# Side-chain changes in an antibody Fv against a DUF7079 protein

Target, a DUF7079 domain-containing protein from Malaciobacter molluscorum: MNNDDQLKMWRALSDLFLDTEIEDYIYKYVARTVSECGLSLAEAEEILWYEVYPVLEGNLRIITGVWEGWSDSWLLQNLPAPVRPNSIHGDPSIIKEIKRCWQCVTEAYESQNV

Starting Fv: VH: QVQLVQSGSEVKKPGASVTVSCKASGYKTHRLAIHWVRQAPGQGLEWIGWISLLFGRINYGQKFEDRVSMTRETSISTAYMELRSLRSDDTAVYYCLTHVRHEGNYEDYWGQGTLVTVSS VL: DIQMTQSPSTLSASVGDRVTITCRASQTVSNALAWYQQKPGKAPNILIYKASNLVNGVPARFSGGGSGTEFTLTISGLQPDDFATYYCQQVYGNTWTFGQGTKVEIK

A model of the two together, with the target as the first chain:
Amino acid sequence: MNNDDQLKMWRALSDLFLDTEIEDYIYKYVARTVSECGLSLAEAEEILWYEVYPVLEGNLRIITGVWEGWSDSWLLQNLPAPVRPNSIHGDPSIIKEIKRCWQCVTEAYESQNV
Amino acid sequence: QVQLVQSGSEVKKPGASVTVSCKASGYKTHRLAIHWVRQAPGQGLEWIGWISLLFGRINYGQKFEDRVSMTRETSISTAYMELRSLRSDDTAVYYCLTHVRHEGNYEDYWGQGTLVTVSS
Amino acid sequence: DIQMTQSPSTLSASVGDRVTITCRASQTVSNALAWYQQKPGKAPNILIYKASNLVNGVPARFSGGGSGTEFTLTISGLQPDDFATYYCQQVYGNTWTFGQGTKVEIK
Repeated sequence: MNNDDQLKMWRALSDLFLDTEIEDYIYKYVARTVSECGLSLAEAEEILWYEVYPVLEGNLRIITGVWEGWSDSWLLQNLPAPVRPNSIHGDPSIIKEIKRCWQCVTEAYESQNV
Repeated sequence: QVQLVQSGSEVKKPGASVTVSCKASGYKTHRLAIHWVRQAPGQGLEWIGWISLLFGRINYGQKFEDRVSMTRETSISTAYMELRSLRSDDTAVYYCLTHVRHEGNYEDYWGQGTLVTVSS
Repeated sequence: DIQMTQSPSTLSASVGDRVTITCRASQTVSNALAWYQQKPGKAPNILIYKASNLVNGVPARFSGGGSGTEFTLTISGLQPDDFATYYCQQVYGNTWTFGQGTKVEIK
């Protein structure tokens, strides 16, 4: 995956972490981005849990609650982690909600590719 | 559309407490963050604090943190704001509001407002 | 809390005028600033988010500018519907805060 596709995938996945309601058009946008980047759902889910979630899950815990989204420059500066985590840690309620969102993305993906 | 419906107006004496409720309805409301804002007659807007409906995260404006409590009941999409030790200068219209990204648009939704009158 | 100061407090203008309202923050808020319009007896509504982005449906005569600690709202070609009170709000810090408001009145 090239740098432009990496950024596209990060931008799309970051919308799952907005501190507001996540509507169906967002799940469709994420699903479309997976296809456009030439990724499998499994590959995109690895990016979600190991690259995006460790940085952005705090938006759902902390009080600054970004609802507007993150800029490309912010994502480029903040998402490349020096060390990819070995396992998924954090608040169980946030993990459950992100799993629910990913299921919605998966359903949208399967709808688009049928 | 998201709609926010608040509880009715209240008249209180100094030293009492008041609780205002805000029920969110419309398409999918479980992840909303509900903010509370007040406006005294002829005065500007004051941000009181906010609570997330799903996670229950809260923060209060510094002016209010000693006297305000916010709670929610996720199953009925309702936020509550309690203000204690009321004074006459707490007389204001109290609003709840939320920000939404709806079909790519940036929108806000405000409750109808709740007048709280504090008088001897 | 981050303090937000608007100027002027009141502004008298005529239809067709260009008006500018300034909002200053006590510390940087990056571009995390919103502008609201409020008409008497009504709840406010958002005009601008992220300092300069117009909310859909807001007339193009409204524009926002600035970043960091100094922000402006400009109305180019004031219309009768624009006589209202305007508030800035920072949404950067742990708490959100409004400016004290600017009332735009007909001259």

The site centred on an acidic target stretch from Asp15 to Asp24 and a segment from Leu60 to Gly69, flanked by a helix carrying Glu97. Every structure and binding effect described here was computed, and none was measured. Numbering is sequential along each chain. Antibody residues are marked heavy or light, and unmarked residues belong to the target.

## The heavy-chain loops

Trial 1 combined heavy H30Y in CDR-H1 with heavy L54H in CDR-H2 and was predicted to bind far worse than the start. Heavy His30 had hydrogen-bonded to Glu21, and heavy Leu54 had rested against Glu97. The variant could not be placed reliably, and neither change could be blamed individually.

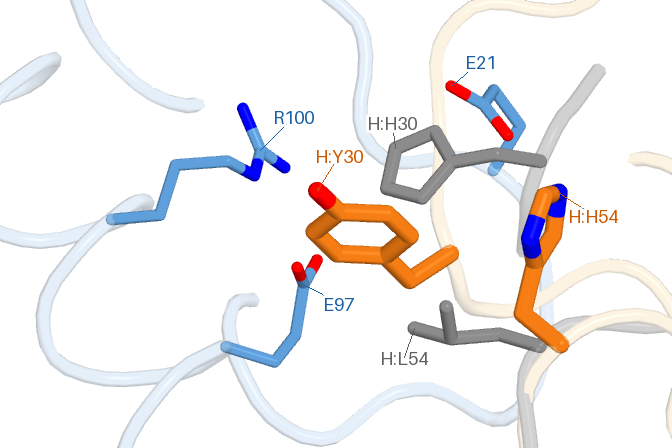
Heavy H30Y and L54H, laid onto the earlier pose near Glu21, Glu97 and Arg100, with old side chains gray, new ones orange and target residues blue. In every panel, a dashed line is a polar contact in that particular model; some don't hold up in repeat predictions, and the text doesn't count them.

In trial 2, heavy H102P in CDR-H3 was predicted to weaken binding. The histidine had lain against Glu23 and hydrogen-bonded to it. Proline cannot supply that side-chain bond, a possible cause, although no dependable pose emerged.

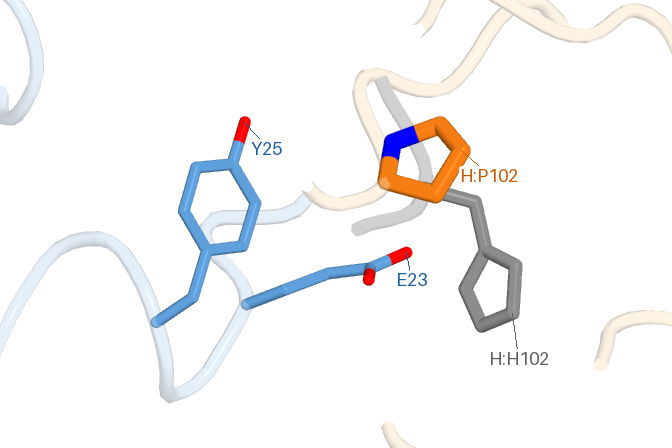
Heavy H102P with Glu23 and Tyr25.

With heavy R57A in CDR-H2, trial 3, the modelled interface improved. The arginine had formed a salt bridge with Asp19, hydrogen-bonded to the backbone of Asn59 and Leu60, and pressed against Leu60 and Arg61. Alanine only grazed Leu60, Arg61 and Ile63, while heavy Leu32 gained contact with Glu21. Lost bonds do not explain an improvement, but a long cation beside Arg61 may have cost more than it contributed. This became the best design so far.

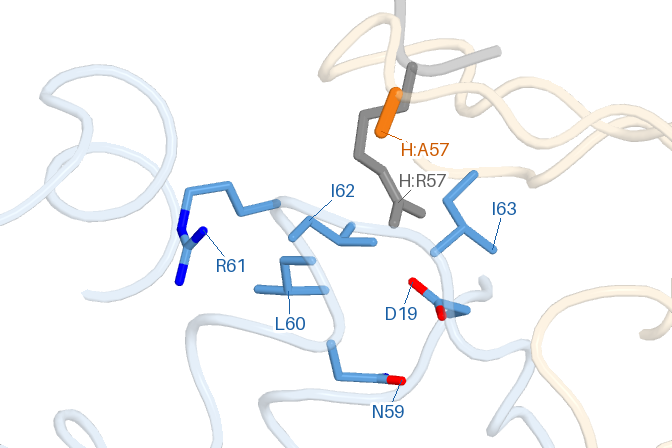
Heavy R57A with Asp19 and the stretch from Asn59 to Ile63.

Trial 4 paired heavy I51W with heavy R101H and was expected to hurt greatly. Heavy Ile51, in CDR-H2, had made no lasting target contact. Heavy Arg101, in CDR-H3, had formed a salt bridge with Asp15 and contacted Leu18 and Tyr25. The shorter, mostly neutral histidine probably could not keep that bridge, but the bulky tryptophan might also have disturbed its loop. The pose was unresolved.

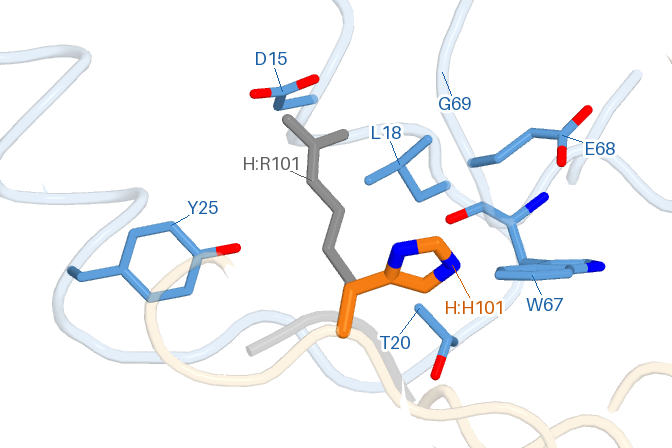
Heavy R101H, laid onto the earlier pose near Asp15, Leu18, Tyr25 and Glu68.

Heavy K28N in CDR-H1, trial 5, was predicted to weaken binding severely. The lysine had lain along Glu21 and formed a salt bridge with Asp24. No trustworthy pose was found for asparagine, suggesting that this acidic patch needed lysine's charge and reach.

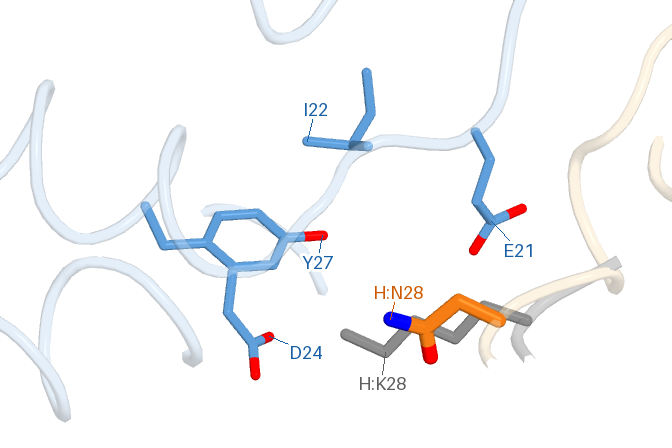
Heavy K28N with Glu21, Ile22, Asp24 and Tyr27.

Trial 6 joined heavy W50N in CDR-H2 with heavy H102P and was predicted to bind better. The tryptophan had covered Ile63 and Gly65, whereas asparagine made no stable contact. Proline exchanged the Glu23 hydrogen bond for glancing contacts with Glu23 and Tyr25. Heavy Arg101 gained a bond to the Glu68 backbone, and light Trp96 left Gly65. Since proline alone had been unfavorable in trial 2, its effect apparently depended on heavy positions 50 or 57, or the smaller residue at 50 outweighed it. Both changes joined heavy R57A in the best design so far.

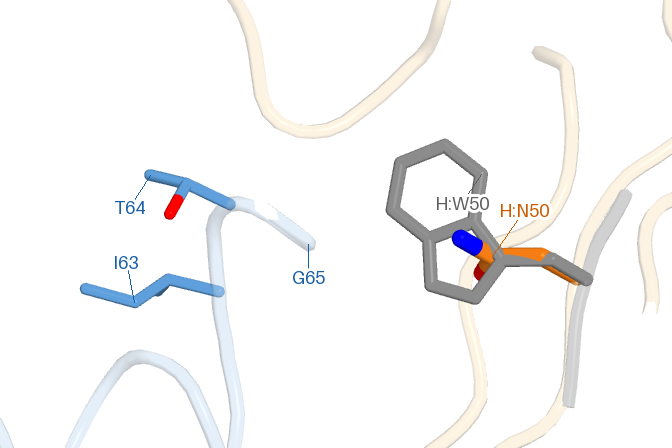
Heavy W50N with Ile63, Thr64 and Gly65.

The modelled interface deteriorated in trial 7, with heavy Y27R and K28Y. Heavy Tyr27 had only brushed Asp24, and arginine found no regular partner. Tyrosine at heavy 28 kept the Glu21 contact but lost the Asp24 salt bridge. Moving the positive charge one position along evidently did not replace it.

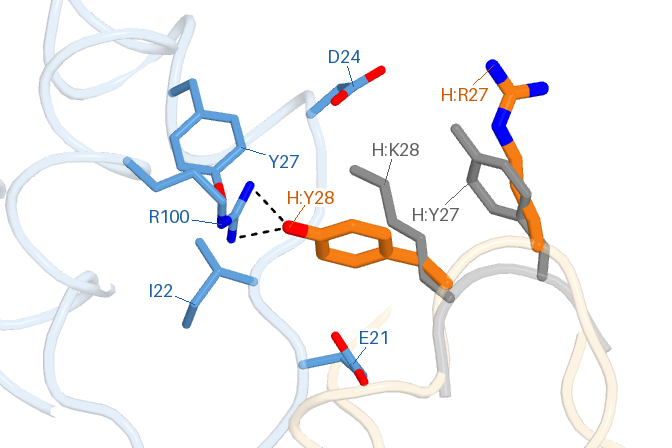
Heavy Y27R and K28Y with Glu21, Asp24 and Arg100.

## Light CDR-L2 and target Glu68

Trial 8, heavy Y27G with light K50N, left predicted binding about the same. Glycine gave up a marginal Asp24 contact. Light Lys50 had lain against Glu68 and bonded to its backbone, and asparagine instead bonded to its side chain. Heavy Tyr106 lost its bond to the Glu68 backbone, while heavy Ala33 and Ser52 met Ile63 and light Trp96 met Gly65. Gains and losses may have balanced, and neither change was kept.

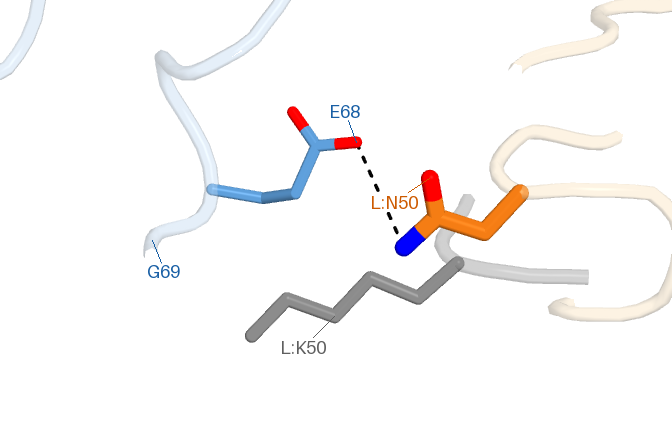
Light K50N with Glu68 and Gly69.

Light K50P, in trial 9, was expected to hurt substantially. Proline still touched Glu68, but the hydrogen bonds to that residue's backbone from light Lys50, heavy Arg101 and heavy Tyr106 all disappeared. New contacts with Glu97, Ile63 and Tyr25 did not compensate. Unlike asparagine, proline cannot donate a hydrogen bond, and its rigid ring may have shifted the loops.

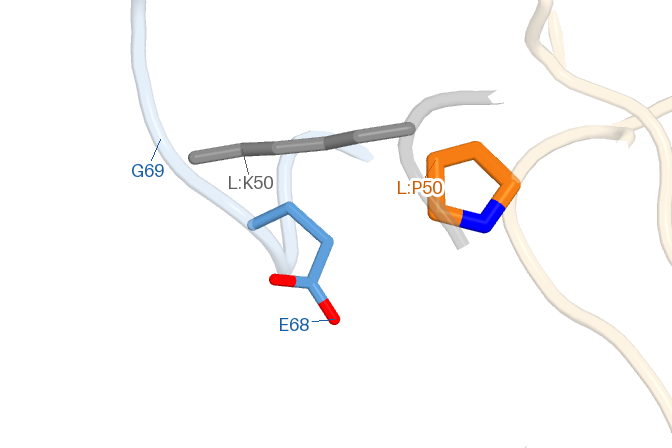
Light K50P with Glu68 and Gly69.

## Heavy-chain contacts from Glu21 to Tyr25

In trial 10, heavy P102Y made little difference to predicted binding and was not retained. Tyrosine sat more fully against Glu23 than proline had and gained a backbone hydrogen bond to Tyr25, but heavy Arg101 lost its equivalent bond. Even with added contacts to Ile22, Glu23 and Ile63 elsewhere, this seemed an even exchange.

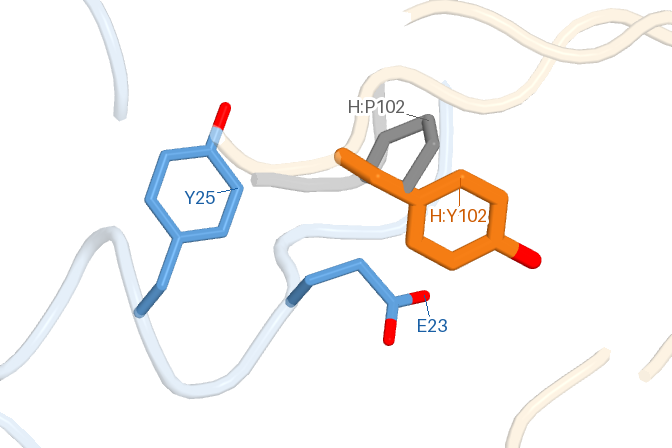
Heavy P102Y with Glu23 and Tyr25.

Trial 11, heavy K28N with A57G, was predicted to bind much worse. It removed the lysine that paired with Asp24 and the methyl group that lay against Arg61, and the pose became uncertain. Heavy K28N had done as much alone, so little could be learned about glycine.

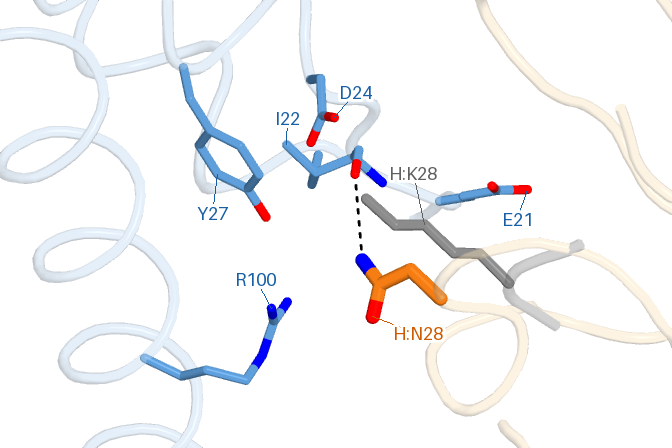
Heavy K28N with Glu21, Asp24 and Arg100.

With heavy L32A and P102R, in trial 12, the modelled interface deteriorated sharply. Leucine had skimmed Thr20 and Glu21, and alanine made a backbone hydrogen bond to Glu21. The new arginine formed a salt bridge with Glu23, yet neighbouring heavy Arg101 lost its bonds to Tyr25 and Glu68. The new pairing may have pulled CDR-H3 out of place, though the two changes were not separated.

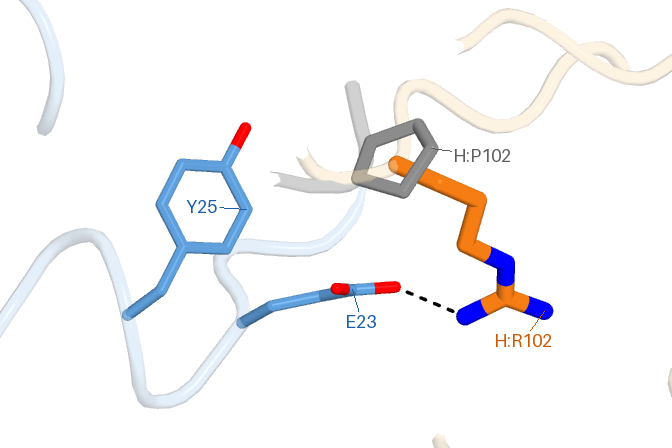
Heavy P102R with Glu23 and Tyr25.

## Both chains around the Ile62 to Glu68 segment and Asp24

Trial 13 combined light A32S in CDR-L1 with light V91Y in CDR-L3 and was predicted to strengthen binding. Neither residue at light 32 held a target contact. Valine had scarcely reached Glu68, whereas tyrosine lay against it and hydrogen-bonded to it. Light Tyr49 also met Glu68, while light Lys50 lost its bond to that residue's backbone. A ring ending in a hydroxyl suits a glutamate, making tyrosine the likelier contributor, though it was not tested alone. Both changes entered the best design so far.

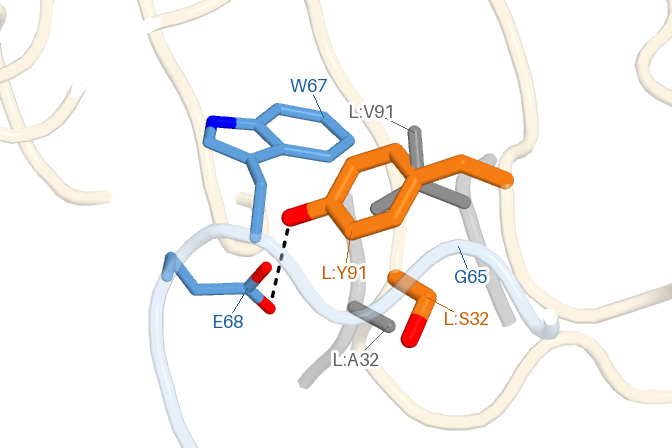
Light V91Y and A32S with Gly65, Trp67 and Glu68.

Heavy K28N with N50W, trial 14, was predicted to weaken binding greatly. Asparagine at heavy 28 only grazed Glu21 and Ile22, without the Asp24 salt bridge. The restored tryptophan met Ile62 where asparagine had by now met Ile63, and heavy Ala57 and Asn59 lost their Ile63 contacts. Bulk may have displaced that segment, but losing the lysine could itself account for the result.

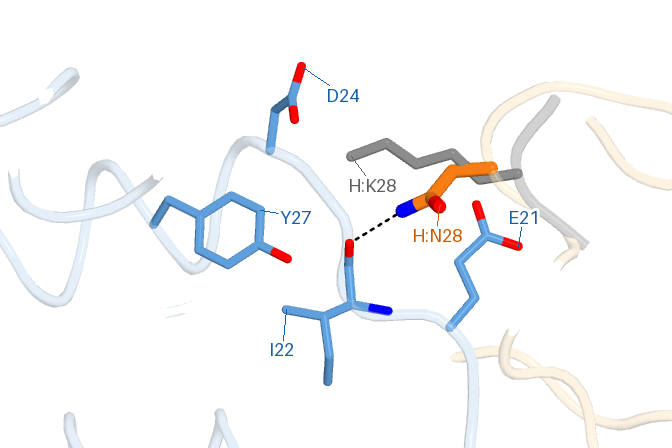
Heavy K28N with Glu21, Ile22 and Asp24.

Trial 15, heavy Y27F with Y106F, was expected to hurt badly. Heavy Tyr27 had by then been hydrogen-bonded to Asp24, whereas phenylalanine just brushed Glu21. In CDR-H3, heavy Phe106 stayed against Trp67 and Glu68 but lost the bond to the Glu68 backbone. CDR-H1 contacts with Glu21 also rearranged. The missing hydroxyls probably mattered, although trial 8 had tolerated lacking both bonds in an earlier design.

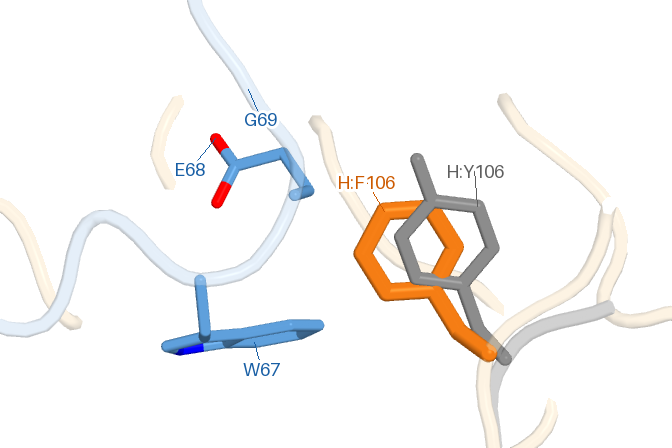
Heavy Y106F with Trp67, Glu68 and Gly69.

In trial 16, light Y91F with W96G was predicted to bind worse. Phenylalanine left Glu68 for Trp67, and glycine gave up tryptophan's contact with Trp67, barely reaching Thr64. Heavy Asn50 and Ala57 lost Ile63, and light Tyr49 lost Glu68. New hydrogen bonds from heavy His99 and light Lys50 apparently did not offset the missing hydroxyl and indole ring.

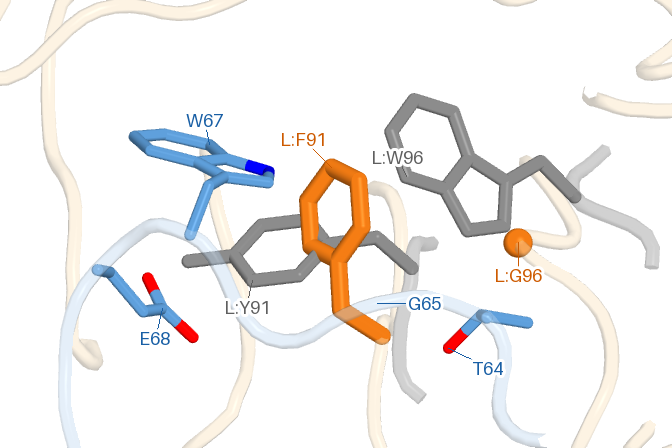
Light Y91F and W96G with Thr64, Trp67 and Glu68.

## The whole interface

The best design overall came from trial 13 and carried heavy W50N, R57A and H102P with light A32S and V91Y. It was predicted to bind far better than the start, with a confidently modelled interface.

Final Fv: VH: QVQLVQSGSEVKKPGASVTVSCKASGYKTHRLAIHWVRQAPGQGLEWIGNISLLFGAINYGQKFEDRVSMTRETSISTAYMELRSLRSDDTAVYYCLTHVRPEGNYEDYWGQGTLVTVSS VL: DIQMTQSPSTLSASVGDRVTITCRASQTVSNSLAWYQQKPGKAPNILIYKASNLVNGVPARFSGGGSGTEFTLTISGLQPDDFATYYCQQYYGNTWTFGQGTKVEIK

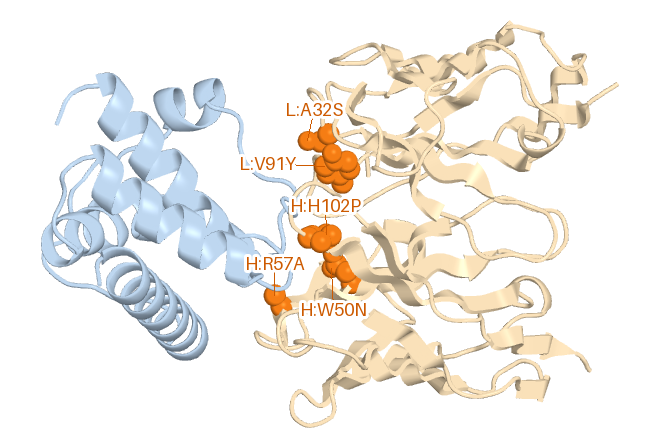
The final complex, with the target pale blue, the binder pale orange and side chains differing from the start as orange spheres.

The predictions favored long, positive side chains facing the acidic stretch, most clearly heavy Lys28 at Asp24 and probably heavy Arg101 at Asp15. Heavy Arg31 tied the backbone of Leu16, Leu18 and Thr20 to Glu97, and heavy Phe55 covered Leu60 and Ile94, though neither was varied. Around Trp67 and Glu68, the predictions favored aromatics, with tyrosine hydroxyls at light 91 and heavy 106 and tryptophan at light 96. Near Ile62 and Ile63, they favored a small residue at heavy 57 and probably at heavy 50.

They argued against an uncharged residue at heavy 28, proline at light 50, and stripping the tyrosines of their hydroxyls. Nor was a salt bridge always an asset: the modelled interface improved without the one at heavy 57 and deteriorated in the variant that added one at heavy 102.